# Side-chain swaps in a minibinder against a polyketide cyclase

The target is a bacterial polyketide cyclase.

Target sequence: MEPLTLNNPPAVNVQMLIRVPARDAFQAFIDPDITSNFWFSRSDGPLKVGIPNRFYFDMYNISGPVNVMSIEEDKRIQIEWGDAPHDSRVEWTFEDRGDNTTLVKICNNGFSGDGDSQMAIAIDSMGGFAMLLAGAKAWLEHNIELKLTSDSFPDGHP

Starting binder sequence: MSEVEELKEELQELIEELKELAEQTENPLLKEIIEQYIQFFESMEKSLSDDPEIAKKYYEKLIVLGKKAIEKIKRFMAQ

Modelled complex:
Amino acid sequence: MEPLTLNNPPAVNVQMLIRVPARDAFQAFIDPDITSNFWFSRSDGPLKVGIPNRFYFDMYNISGPVNVMSIEEDKRIQIEWGDAPHDSRVEWTFEDRGDNTTLVKICNNGFSGDGDSQMAIAIDSMGGFAMLLAGAKAWLEHNIELKLTSDSFPDGHP
Amino acid sequence: MSEVEELKEELQELIEELKELAEQTENPLLKEIIEQYIQFFESMEKSLSDDPEIAKKYYEKLIVLGKKAIEKIKRFMAQ
């Protein structure tokens, strides 16, 4: 059977207003001691440009490599995530809205493969990043760990 | 009704259920999650090919995601 034909390359765009300063929202994605409260279970360390990293989802028994492409302190993080043919680009932006409030945006694009592969990855990624931002808001604003990532795929499918 | 039209209607029913859940919850975080799912499903429908066999596969995948999203949302609402 021939692969799906897509009219447009898929892209995932999610956002969330989080009532913490931009520095705190930014650090939540840099420092795995914070990130692991709402997203992956662990990583090889803080995100740093030029230092290879890996995100581990131990609840799924999977992991994937991370290449940190750029960091703009308190404002932006750009990575490449995953192994070919499932690699893609992820970008966070942290827009200071004043009054200790940050608009966090995540864009995931650059999916590889045919239309079937791109669609499948985008669908999984949308769910993952939407839940990620919800978990981040709950943790950063209220210190509540929702465990959305593990609860989304209880049978180990990211 | 064709098979594609049945699947399209099923996806629309899932989208309407998401909208109802968004109106039911007083949790602003959950409301934002639901709105992101609605926007995503509507956006993905625009990527649809005109070929009926491709459209069928596409809708089937979107429906699976929609059902999983609704299950997650209802679990949150029960907390």

Every structure and binding effect described here is computed rather than measured.

## 1. L29V/I54T/L62V

This variant trims three binder side chains. In the starting design, our first baseline, L29 on helix 2 rests against target M16, A134 and K137, while I54 and L62 on helix 3 touch target L4 and I123, respectively.

Placed in the baseline, the swaps shift predicted binding unfavorably and are dropped. No reliable bound structure emerges. Lost hydrophobic bulk is a plausible cause, but no single swap can be blamed.

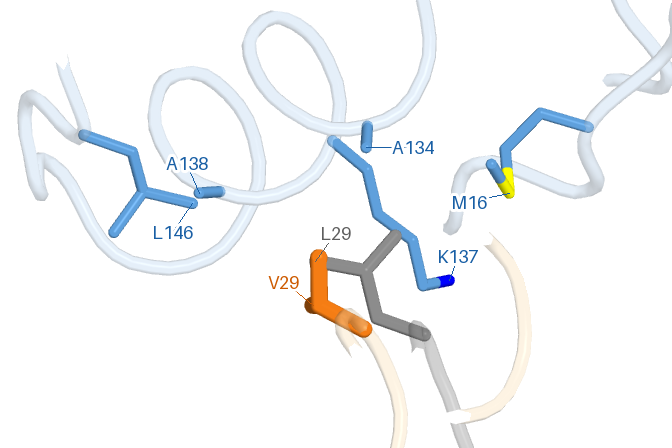
L29V beside target M16, A134 and K137, with the old side chain gray, the new one orange and target residues blue. Throughout, dashed lines are the polar contacts of just the one model drawn; only those that persist from model to model count as bonds in the text.

## 2. K61L

Binder K61, on helix 3, forms a salt bridge with target D116. Leucine replaces its charged side chain with a hydrophobic one.

The variant's predicted affinity sinks below the baseline, so K61 stays. Its placement on the target is uncertain, but leucine cannot form the bridge, and leaving target D116 short of a partner may be costly in this setting.

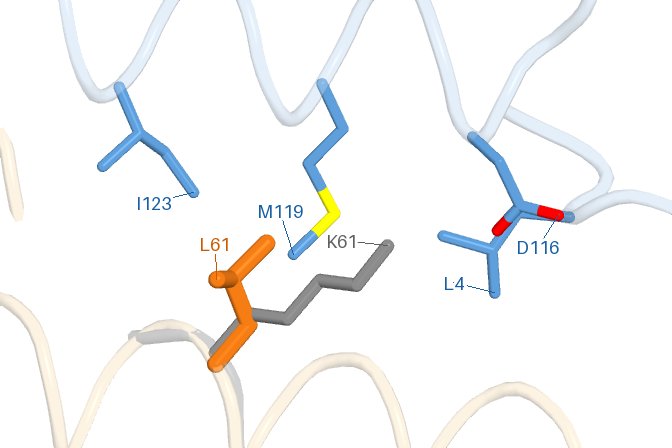
K61L near target D116 and M119, with the variant laid onto the earlier design's pose.

## 3. I33L/Y37A/K61E

On helix 2, binder I33 touches target M131 and A134, and Y37 lies against target M126 and G127. The third swap reverses the charge facing target D116.

Relative to the baseline, this variant is predicted to bind far worse and is discarded. It has no dependable pose. Losing the ring and setting two acids together could both hurt, though their effects cannot be separated from that of I33L.

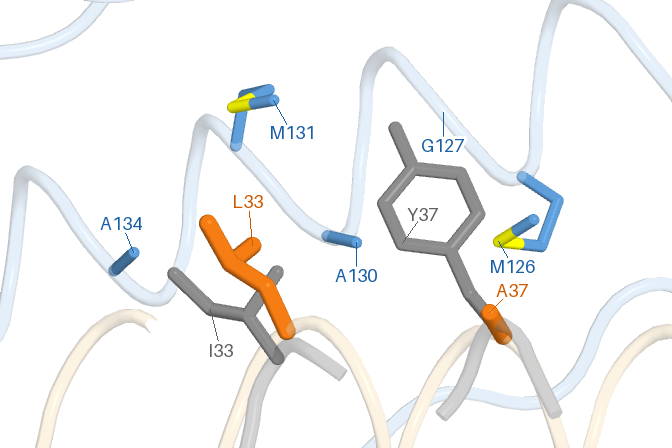
I33L/Y37A near target M126, G127, M131 and A134.

## 4. L48E

Binder L48 sits in the loop between helices 2 and 3, where its backbone hydrogen-bonds to target N7.

Glutamate here brings a large favorable shift in predicted binding, and L48E joins the baseline. E48 lies along target L6, N7 and N8 and hydrogen-bonds to the backbone of the latter two. A carboxylate can accept bonds from exposed backbone amides, which probably explains its advantage over leucine. Elsewhere, binder L65 gains contact with target A120, while S47 and K72 let go of target N7 and S152, respectively.

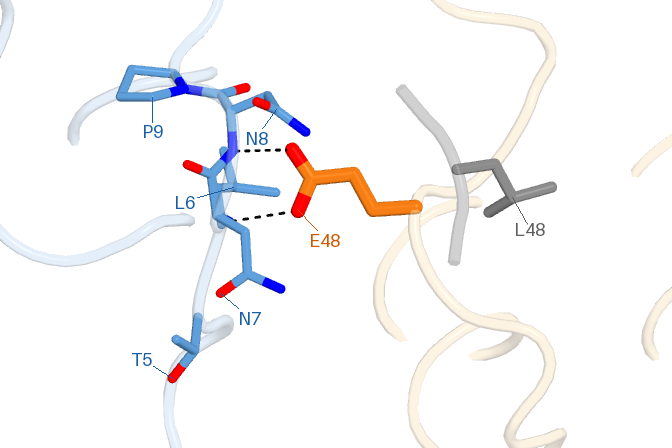
L48E beside target L6, N7 and N8, with the old binder laid onto the new pose.

## 5. Q36A/F41V/E48D

On helix 2, binder Q36 touches target V14 and A130 and hydrogen-bonds to the backbone of target Q15, while F41 meets target I123. Binder E48 holds the target loop around N7.

The variant's computed affinity falls far below the baseline, and it is set aside. No trustworthy complex results. All three side chains get shorter and may no longer reach their partners, even though aspartate keeps the charge.

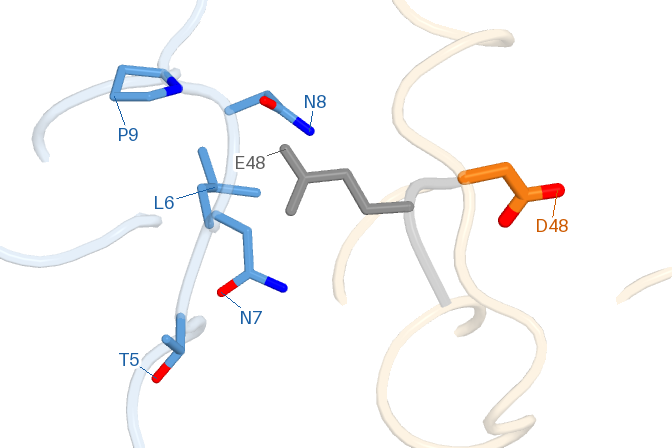
E48D near target L6, N7 and N8, with the variant laid onto the earlier design's pose.

## 6. E48S/L65F/F76H

Binder E48, bonded to target N7 and N8, changes along with two helix 3 residues. L65 touches target M119, A120 and I123, and F76 touches target M131 and S152.

This variant is expected to bind much worse than the baseline, which stands. S48 makes only a hydrogen bond from its own backbone to target N7, F65 retains only target I123, and H76 finds no lasting partner. Binder I33 and F41 also lose target A130 and I123, respectively. The cost may well be spread across the interface.

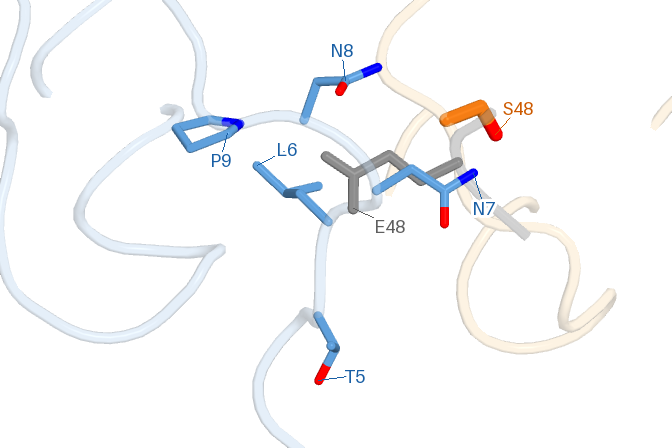
E48S beside target L6, N7 and N8.

## 7. L29N

Binder L29 now rests against target A134. Asparagine is similar in size but polar.

In the baseline, L29N shifts modelled binding sharply for the worse, so leucine stays. The binder cannot be placed with confidence. A likely reason is that an amide gives up water to sit against alanine, whose methyl group offers no hydrogen bond in return.

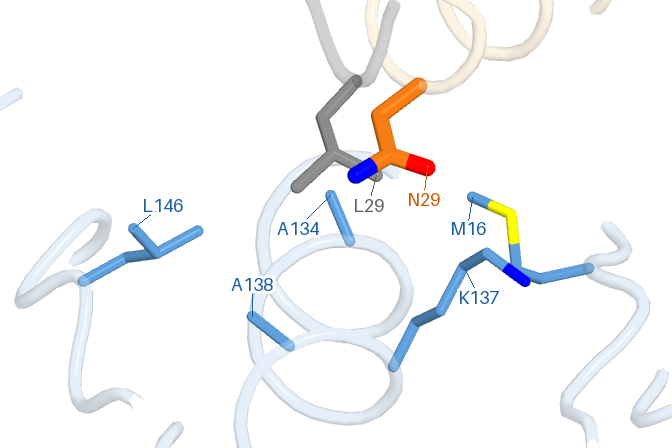
L29N near target M16, A134 and K137.

## 8. Y37V

Binder Y37 covers target M126 and G127, and this swap exchanges its ring for a short, branched side chain.

Predicted affinity drops far below the baseline, and Y37 is retained. No clear pose emerges. Glycine leaves a shallow space on the target helix that a broad ring can fill, and valine probably falls short of it.

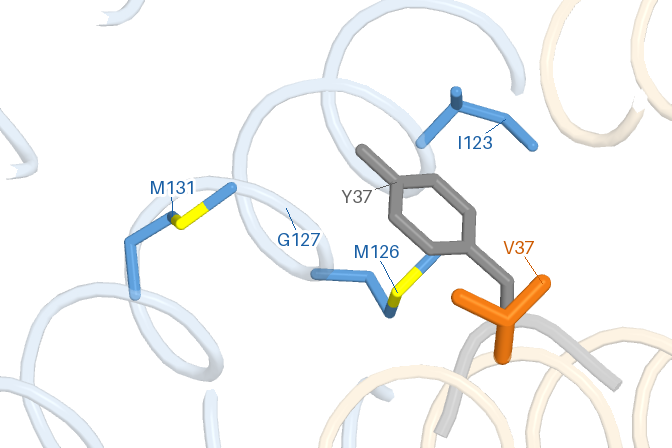
Y37V near target M126 and G127.

## 9. Y58R

On helix 3, binder Y58 spans L4 and L6 of the target's N-terminal loop and M119 of a target helix.

Relative to the baseline, Y58R is predicted to bind far worse and is dropped. Arginine only grazes target L4 and N8, and binder E48 loses its hold on target L6 and N7. The ring seems to supply a hydrophobic platform for the loop that a flexible, charged chain cannot.

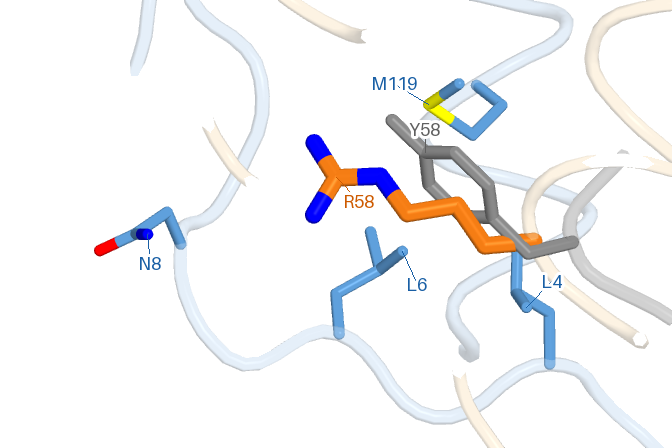
Y58R among target L4, L6, N8 and M119.

## 10. F41Y

Binder F41 leans on target I123. Tyrosine adds a hydroxyl to the tip of its ring.

The swap moves computed binding strongly in the unfavorable direction and is not kept. Y41 has no stable target contact. Binder E48 loses target L6 and its bonds to the backbone of target N7 and N8, gaining a bond from its own backbone to N7. The hydroxyl may fit poorly in hydrophobic surroundings and disturb the loop contacts indirectly.

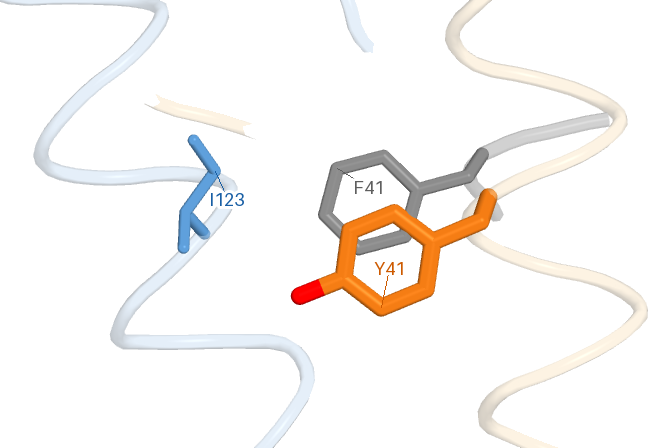
F41Y beside target I123.

## 11. F40A

Binder F40, on helix 2, nestles against target A122, I123 and M126. Alanine removes its ring.

The variant's modelled affinity sinks below the baseline, so F40 remains. A40 touches only target M126, and the binder adopts a different pose, which suggests that the ring helps set its position on the target helix.

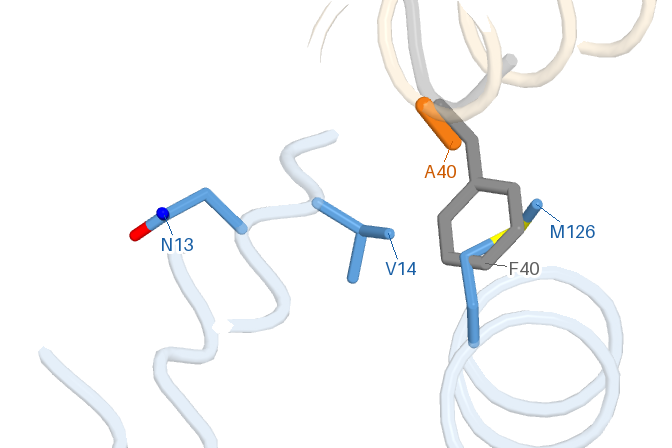
F40A with target N13, V14 and M126, the old binder laid onto the new pose.

## 12. E48L/L62I/F76N

Binder E48, which grips the target loop from L6 to N8, reverts to leucine. L62 currently touches target M119, and F76 touches target M131 and S152.

Compared with the baseline, the trio is expected to bind far worse and is discarded. It yields no reliable structure. Undoing L48E plausibly contributes, given variant 4, but the roles of the other swaps are unknown.

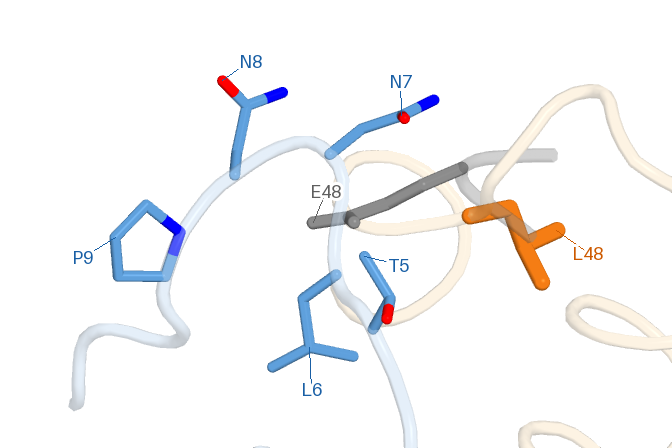
E48L near target L6, N7 and N8.

## 13. K57R/K61L/F76L

All three swaps fall on helix 3. Binder K57 touches target L4 and hydrogen-bonds to the backbone of target E2. K61 now simply rests against target D116 and M119, and F76 against target M131 and S152.

Together the swaps shift predicted binding favorably, and all enter the baseline. R57 keeps the lysine's contacts, reaches target M1 and forms a salt bridge with target D116. L61 touches target M119, and L76 target S152.

K61L alone was unfavorable in variant 2, where it removed a salt bridge. Here it has no bridge to break and arginine pairs with target D116, which may make leucine acceptable. Still, the credit belongs to the combination.

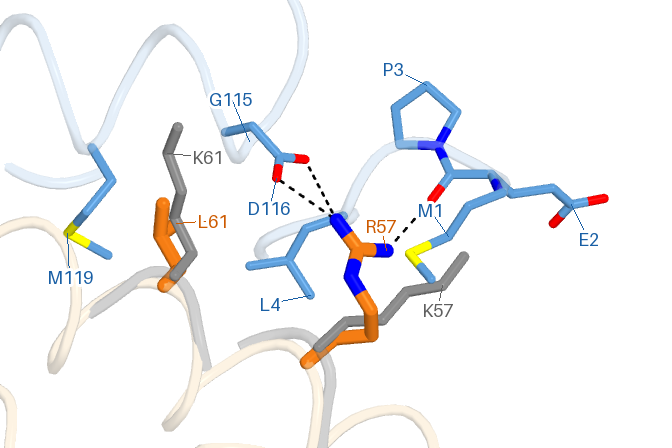
K57R/K61L near target M1, E2, L4, D116 and M119.

## 14. Y37F

This swap keeps the ring that binder Y37 lays over target M126 and G127, removing only the hydroxyl.

The variant's predicted affinity lands far below the baseline, and tyrosine stays. F37 touches the same residues, while binder L76 loses target S152. These contacts do not explain so large a drop.

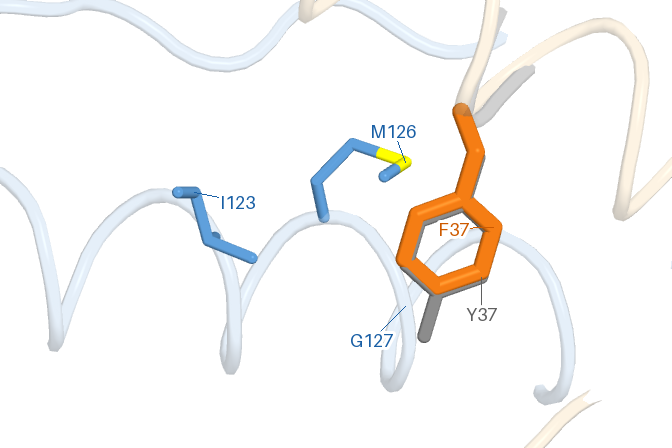
Y37F beside target I123, M126 and G127.

## 15. Q36I

Binder Q36 sits against target V14 and A130 and hydrogen-bonds to the backbone of target Q15. Isoleucine is branched and nonpolar.

Relative to the baseline, Q36I is predicted to bind better and is carried forward. I36 gives up the hydrogen bond but keeps target V14 and A130 and adds M126. Filling this hydrophobic space between strand and helix probably outweighs the lost bond. Binder L76 loses target S152 here too, suggesting that this contact is dispensable.

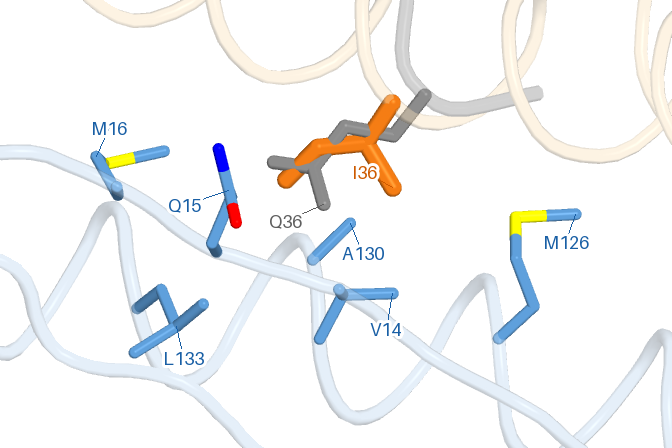
Q36I among target V14, Q15, M126 and A130.

## 16. K68R

Binder K68, on helix 3, has no persistent contact with the target. Arginine preserves its charge.

The swap leaves computed binding about where it was, and the baseline is unchanged. R68 finds no steady partner either, so the position probably lies too far from the target for this change to matter.

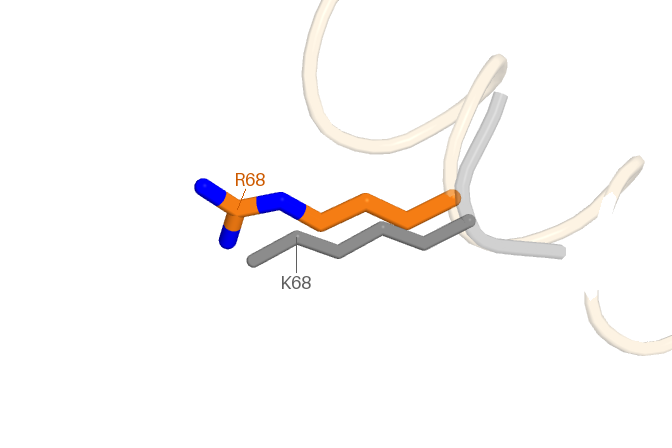
K68R, with no target residue close enough to be drawn.

## 17. F41L

Binder F41 still touches target I123. Leucine is also hydrophobic, but smaller and not aromatic.

Modelled affinity falls far below the baseline, so the swap is dropped. L41 makes no consistent target contact, and binder R57 loses target L4. Taken with F41Y, this suggests that the site needs both the reach and the nonpolar tip of phenylalanine.

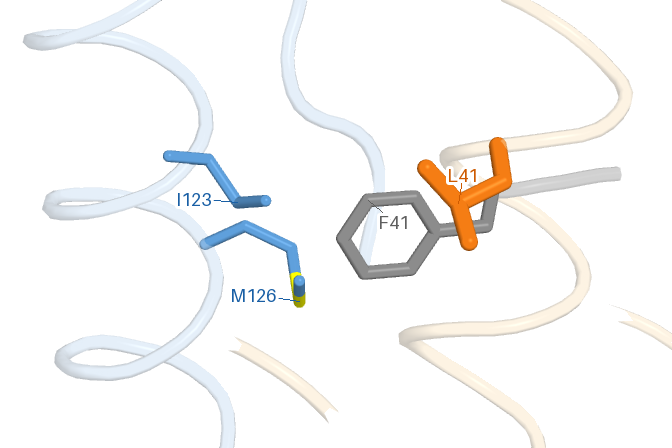
F41L near target I123 and M126.

## What this target wants from a binder

The best design overall is variant 15, which carries Q36I/L48E/K57R/K61L/F76L. It is predicted to bind far better than the start, with a confidently modelled interface.

Final sequence: MSEVEELKEELQELIEELKELAEQTENPLLKEIIEIYIQFFESMEKSESDDPEIAKRYYELLIVLGKKAIEKIKRLMAQ

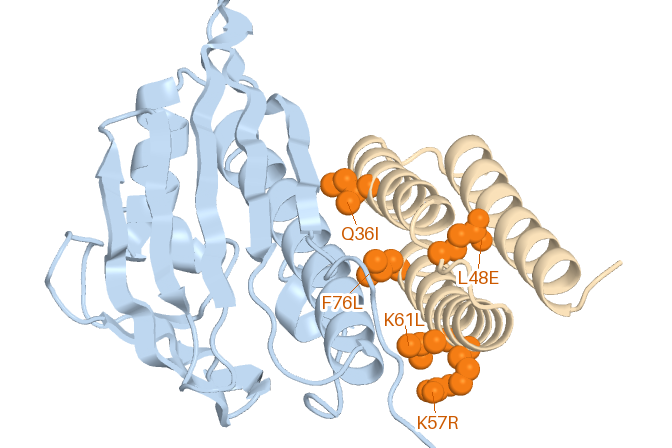
The whole final complex, with the target pale blue, the binder pale orange and side chains that differ from the start as orange spheres.

The predictions favor a hydrophobic face laid along the target's helical surface from M119 to A134. On binder helix 2, aromatic Y37, F40 and F41 cover the stretch from target A122 to G127. Aliphatic L29, I33 and I36 flank them on one side and M44 on the other, while Y58, L61 and L65 of binder helix 3 gather around target M119.

At the edges, they favor charged residues with partners: binder R57 with target D116, and binder E32 with target K137. Glutamate at binder position 48 gives the largest predicted gain, apparently by bonding to the target's loop backbone, although that contact is not among those seen in the final model.

The predictions argue against shrinking the aromatic residues, making binder position 29 polar, putting arginine at 58, or removing a salt bridge to target D116 without a replacement. Even a hydroxyl matters: they prefer tyrosine at binder position 37 and phenylalanine at 41.